# Antibody changes against a bacterial gamma-butyrobetaine hydroxylase-like domain

The target was a bacterial gamma-butyrobetaine hydroxylase-like N-terminal domain-containing protein.

Target sequence: MDHFPTKISANRTNRILTIEWDDGHVSQYPFGLLRAACPCASCRGGHEYMRSEPDEEVFEVNLPESPATRMKKLEAVGSYAITIEWEDGHHFGIFNWHYLRKLCPCEICRPSK

Starting antibody Fv, with heavy (HC) and light (LC) chains each numbered sequentially: VH: QITLKESGPTLVKPTQTLTLTCTVSGFSLTEIDVHWIRQPPGKALEWLGVIKMNGKKAYNAAFMSRLTITKDNSKNQVVLTMNNMDPVDTATYYCARSEEFFSYIPYWGQGTLVTVSS VL: DIQMTQSPSSLSASVGDRVTITCKASQDVEEQLAWYQQKPGKAPKLLIYDADIRHTGVPDRFSGSGYGTDFTFTISSLQPEDIATYFCQQYLKVPFTFGQGTKLEIK

All structures and binding outcomes here were computed, and only experiments could confirm them.

## Variant 1: HC D33I/N54E and LC E31F

HC D33I/N54E with LC E31F underperformed the starting design in silico. LC Glu31 had formed a salt bridge with target Arg12 and a hydrogen bond to its backbone, while the HC positions had little or no contact. Phenylalanine's side chain can make neither bond, a plausible cost, but the changes came together and the new complex could not be modelled reliably.

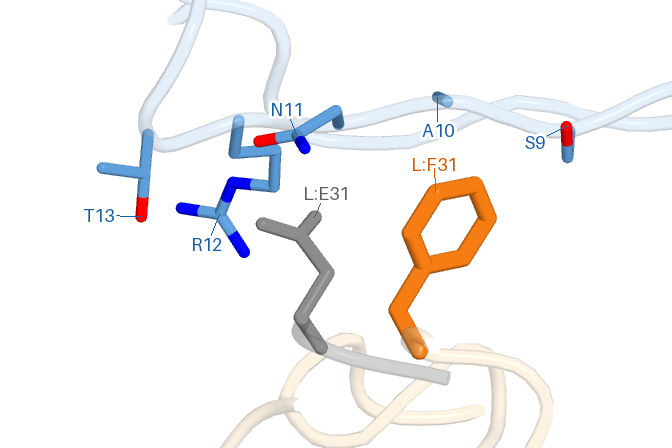
LC E31F near target Asn11 and Arg12, with the old side chain gray, the new one orange and target residues blue. The close-ups each come from a single predicted structure, whose polar contacts are dashed; the text counts only contacts that most of the models share.

## Variant 2: LC Q32K

On its own, LC Q32K underperformed the start in silico. LC Gln32 had only grazed target Lys7 and Ser9. The substitution added a positive charge there, but the variant's placement was uncertain, and the contacts did not explain the decline.

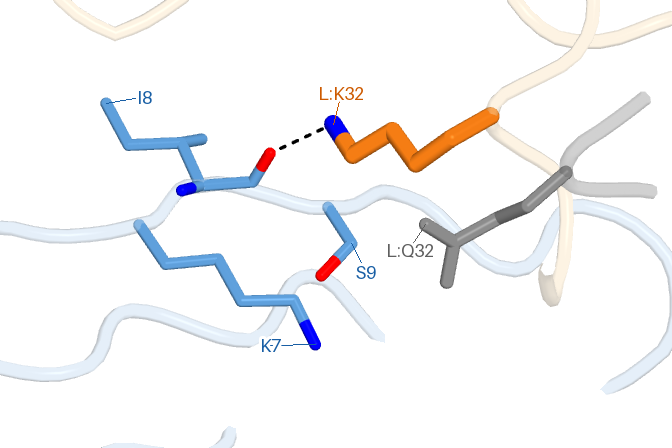
LC Q32K beside target Lys7, Ile8 and Ser9.

## Variant 3: HC D33Q/E100H and LC E31F

Combining HC D33Q/E100H with LC E31F gave a variant that underperformed the start computationally. HC Glu100 had rested against target Ser79, whereas HC Asp33 had no stable partner. No dependable structure emerged, though losing the LC Glu31 salt bridge to target Arg12 was again a reasonable suspect.

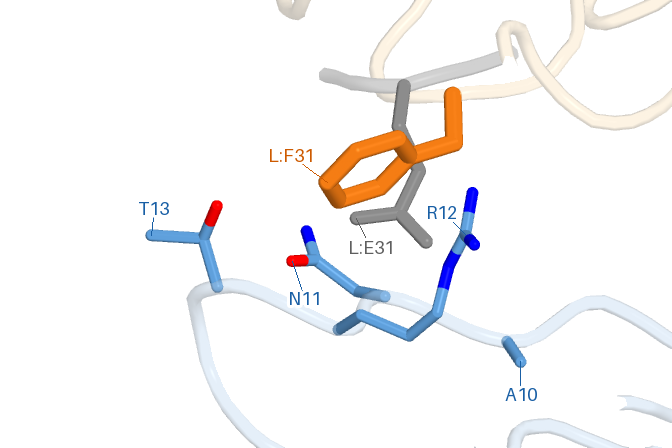
LC E31F with target Ala10 through Thr13.

## Variant 4: HC D33T/F101T/F102W

In silico, HC D33T/F101T/F102W underperformed the start. HC Phe101 had nestled against target Pro5, Ile8, Ser79 and Trp97, and HC Phe102 against target Ile8, Leu74 and Glu75. Threonine may have covered too little of this largely hydrophobic surface, or tryptophan may have crowded it; the model was too uncertain to tell.

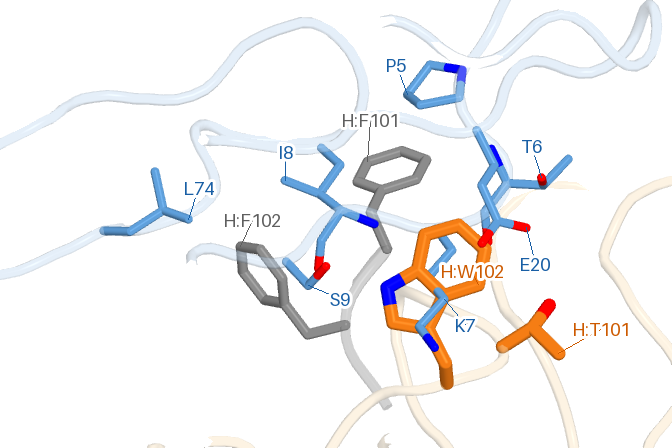
HC F101T/F102W overlaid on the earlier design's pose, near target Pro5, Ile8 and Leu74.

## Variant 5: HC F101Y

HC F101Y roughly matched the start in silico and was not kept. Tyrosine preserved the contacts with target Pro5, Ile8 and Trp97 and added a hydrogen bond to the target Gly78 backbone. Elsewhere some contacts formed, but LC Glu30 lost its bond to target Asn11, and LC Glu31 its bonds to target Arg12. Gains and losses may have cancelled.

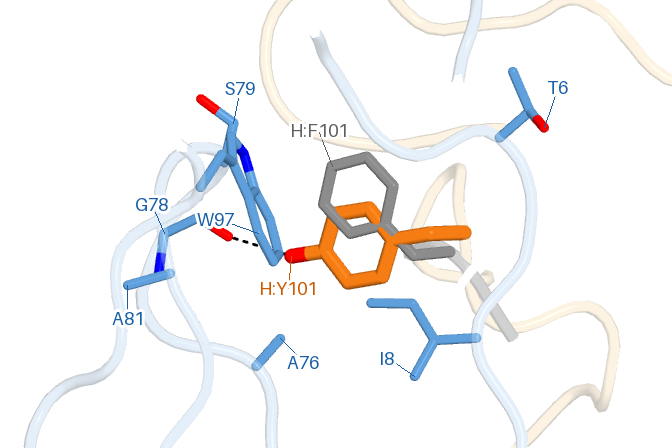
HC F101Y among target Ile8, Gly78 and Trp97.

## Variant 6: HC K52R

HC K52R outperformed the start in silico and became the best design so far. HC Lys52 had touched target Thr6 and hydrogen-bonded to its backbone. Arginine kept the positive charge yet held no persistent contact, so the contacts left this gain unexplained.

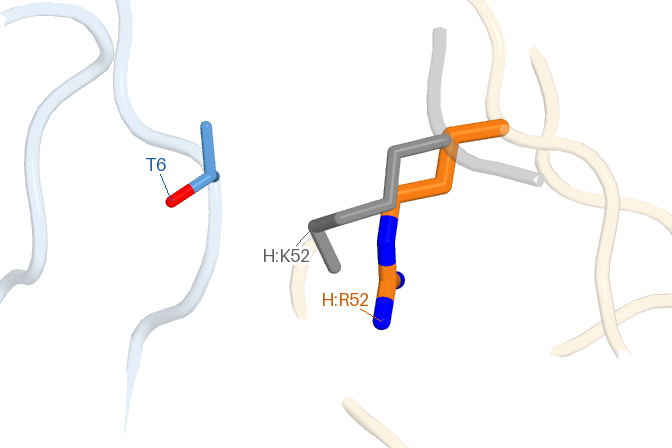
HC K52R near target Thr6.

## Variant 7: HC E100P/F101I and LC I53D

HC E100P/F101I plus LC I53D greatly underperformed the K52R design in silico. The changes removed the ring lying against target Pro5, Ile8 and Trp97 and replaced a nonpolar neighbour of target Arg12 with an acid. Proline might also have distorted the adjacent backbone hydrogen bond to target Ile8, although no trustworthy structure was available to check.

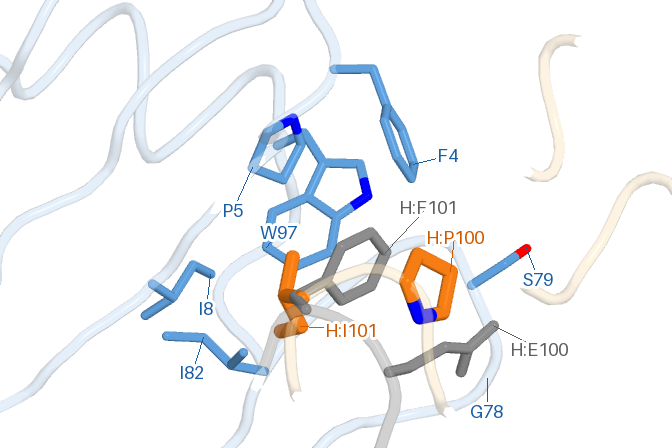
HC E100P/F101I near target Pro5, Ile8, Ser79 and Trp97.

## Variant 8: HC F101L/S103R and LC Y91Q

With HC F101L/S103R and LC Y91Q, the antibody underperformed the best design so far by a wide computed margin. HC Ser103 and LC Tyr91 had both brushed target Lys7. Placing arginine near that lysine could have caused repulsion, and leucine lacked the broad face of HC Phe101, but the new arrangement remained unresolved.

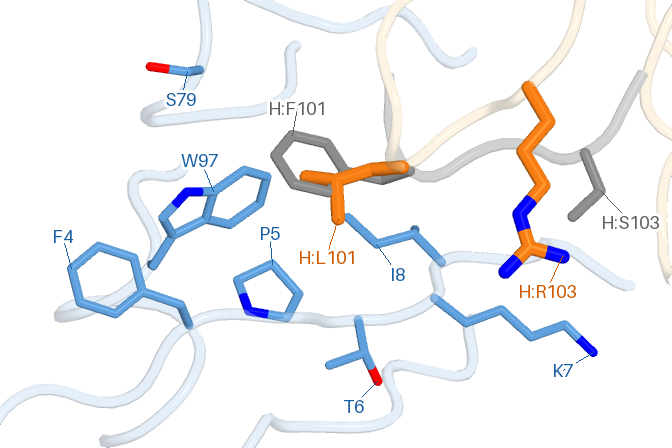
HC F101L/S103R near target Lys7, Ile8 and Trp97.

## Variant 9: LC Y91L

The single change LC Y91L heavily underperformed the best design so far in silico. Its faint former contact with target Lys7 could hardly explain this, and the variant could not be placed reliably. Perhaps the tyrosine ring supported the antibody's own binding loops.

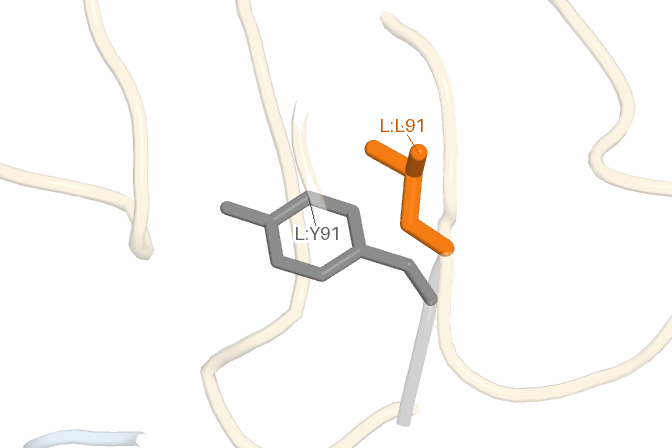
LC Y91L, with no target residue close enough to draw.

## Variant 10: HC F101Y/F102M and LC I53W

HC F101Y/F102M together with LC I53W markedly underperformed the best design so far in silico, leaving no credible model of the complex. F101Y had been tolerated in the starting design. Suspicion therefore fell more on losing the HC Phe102 ring beside target Ile8 and Leu74, or on adding bulky tryptophan beside target Arg12.

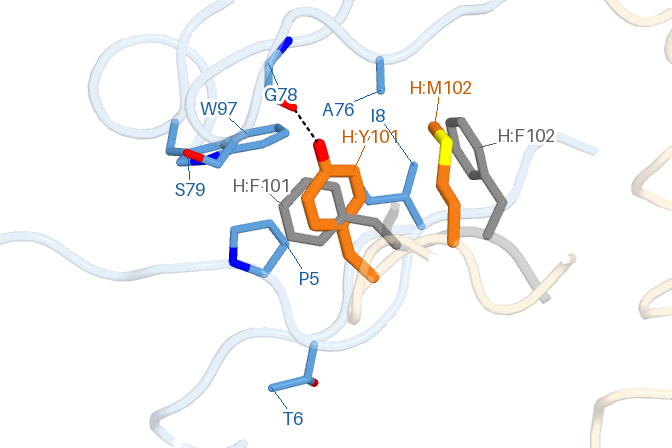
HC F101Y/F102M near target Pro5, Ile8 and Trp97.

## Variant 11: HC M53F/E100V and LC Q32K

Computationally, HC M53F/E100V with LC Q32K underperformed the best design so far by a large margin. HC Met53 had lacked a stable contact, HC Glu100 had skimmed target Ala76 and Gly78, and LC Gln32 had lightly touched target Lys7 and Ser9. Neither these sparse contacts nor the uncertain new model revealed a cause.

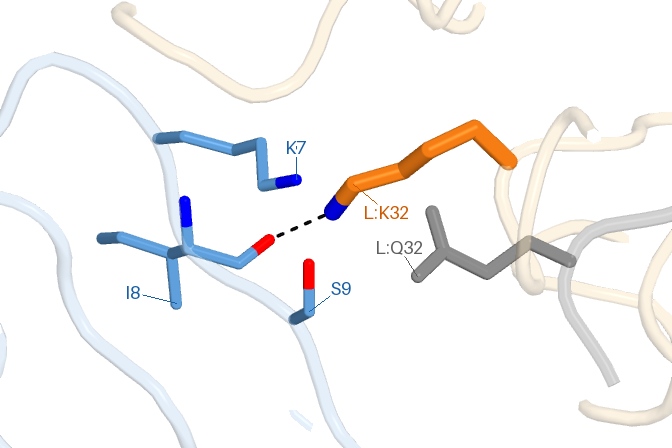
LC Q32K alongside target Lys7, Ile8 and Ser9.

## Variant 12: HC M53F and LC Q32K/I53L

HC M53F with LC Q32K/I53L outperformed the best design so far in silico, and all three changes were carried forward. LC Lys32 hydrogen-bonded to the target Ile8 backbone, and LC Leu53 kept isoleucine's contact with target Arg12 while also reaching target Lys72. HC Phe53 found no regular partner.

The antibody shifted, bringing HC Glu99 against target Ala76 and HC Phe102 against target Ala76 and Ile82, while losses included HC Phe101's backbone bond to target Ile8. Having LC I53L instead of HC E100V was the only difference from variant 11, suggesting that the value of the shared changes depended on their surroundings.

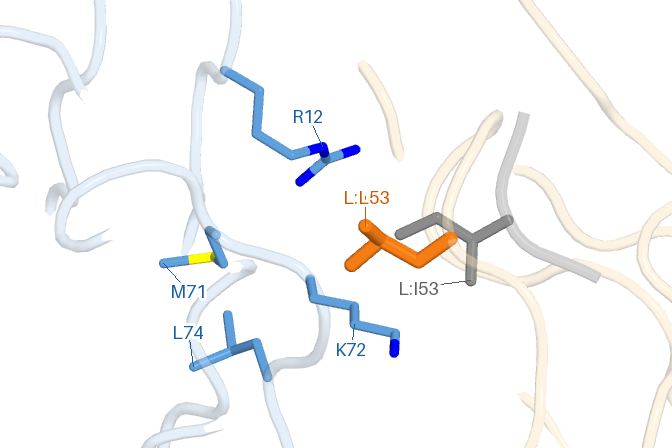
LC I53L near target Arg12 and Lys72.

## Variant 13: HC E99Q/E100Q and LC V94Y

HC E99Q/E100Q plus LC V94Y sharply underperformed variant 12 in silico. Of the replaced residues, only HC Glu99 had consistently touched the target, at Ala76. The larger tyrosine might have disturbed neighbouring loops, but without a reliable structure this remained conjecture.

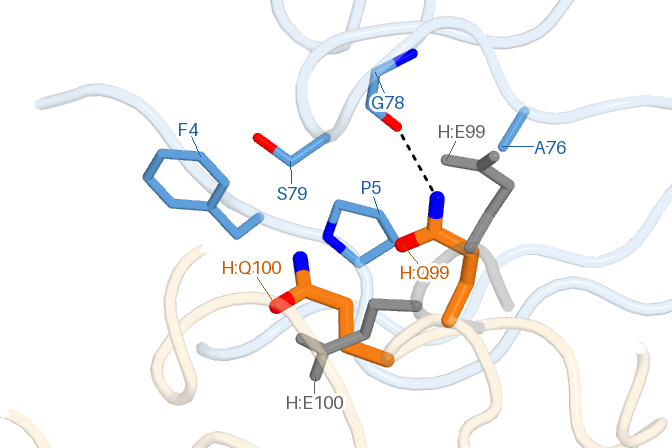
HC E99Q/E100Q near target Pro5, Ala76 and Ser79.

## Variant 14: HC S98N/E99Q/E100Q

HC S98N/E99Q/E100Q far outperformed variant 12 in silico, becoming the best design so far. HC Gln100 gained a hydrogen bond to target Ser79, HC Gln99 gave up the contact with target Ala76, and HC Asn98, like the serine before it, had no lasting target partner.

The antibody moved again. HC Phe101 recovered its backbone bond to target Ile8, and HC Arg52 and Phe53 engaged target Thr6. Meanwhile HC Phe102 left target Ala76 and Ile82, and LC Glu30 lost a salt bridge to target Lys7. Since variant 13 carried the same glutamines, removing two negative charges was not sufficient; adding HC Asn98, retaining LC Val94, or both may have let the loop settle.

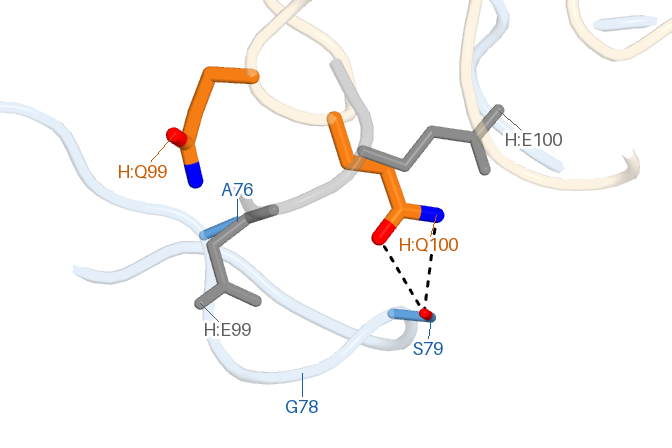
HC E99Q/E100Q beside target Ala76, Gly78 and Ser79.

## Variant 15: HC F102P/S103D and LC D52A

In silico, HC F102P/S103D with LC D52A greatly underperformed the best design so far. The changes removed both the ring against target Ile8, Leu74 and Glu75 and the LC Asp52 salt bridge to target Arg12. Either loss could have mattered, and no convincing complex was predicted.

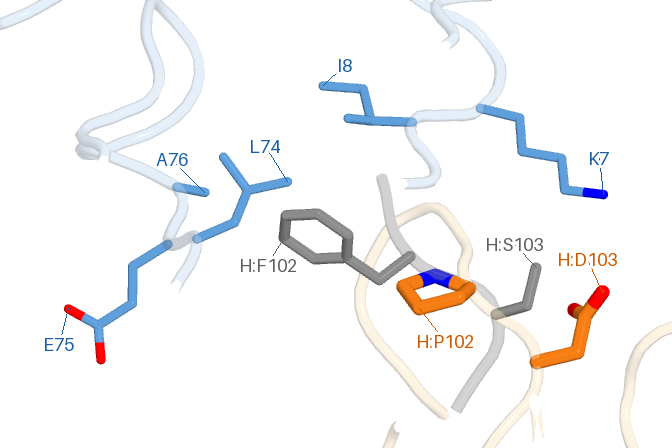
HC F102P/S103D overlaid on the earlier design's pose, near target Lys7, Ile8 and Leu74.

## The resulting design and what the target wanted

Variant 14 was the overall best, far outperforming the start in silico. It carried HC K52R/M53F/S98N/E99Q/E100Q and LC Q32K/I53L.

Final sequence: VH: QITLKESGPTLVKPTQTLTLTCTVSGFSLTEIDVHWIRQPPGKALEWLGVIRFNGKKAYNAAFMSRLTITKDNSKNQVVLTMNNMDPVDTATYYCARNQQFFSYIPYWGQGTLVTVSS VL: DIQMTQSPSSLSASVGDRVTITCKASQDVEEKLAWYQQKPGKAPKLLIYDADLRHTGVPDRFSGSGYGTDFTFTISSLQPEDIATYFCQQYLKVPFTFGQGTKLEIK

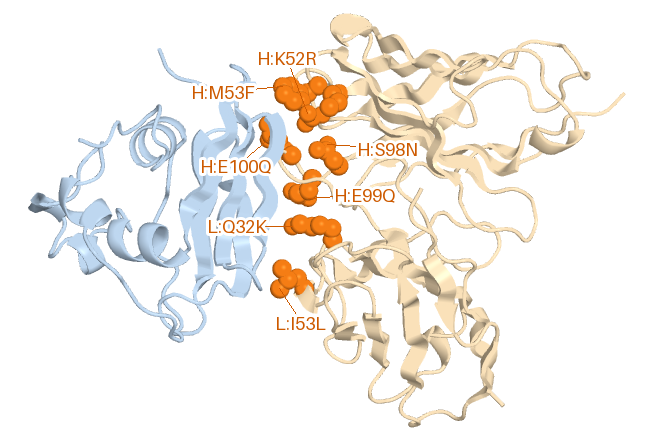
The whole final complex, with the target pale blue, the binder pale orange and side chains that differ from the start as orange spheres.

The predictions favored aromatic rings at HC 101 and 102, covering the hydrophobic surface around target Pro5, Ile8, Leu74 and Trp97, with a backbone hydrogen bond to Ile8. Phenylalanine served at both, and tyrosine was tolerated at HC 101 as a lone change. Around target Arg12, they favored acids at LC 31 and 52 and an aliphatic side chain at LC 53, while LC Glu30 and Tyr67 hydrogen-bonded to target Asn11.

Hydrogen-bond donors completed the modelled interface: HC Arg52 to target Thr6, HC Gln100 to target Ser79, and LC Lys32 to target Ser9 and Ala10. The latter two were favored only in particular combinations.

The predictions argued against replacing LC Tyr91 with leucine and, less directly because the changes were grouped, against removing either central HC ring or the acids facing target Arg12.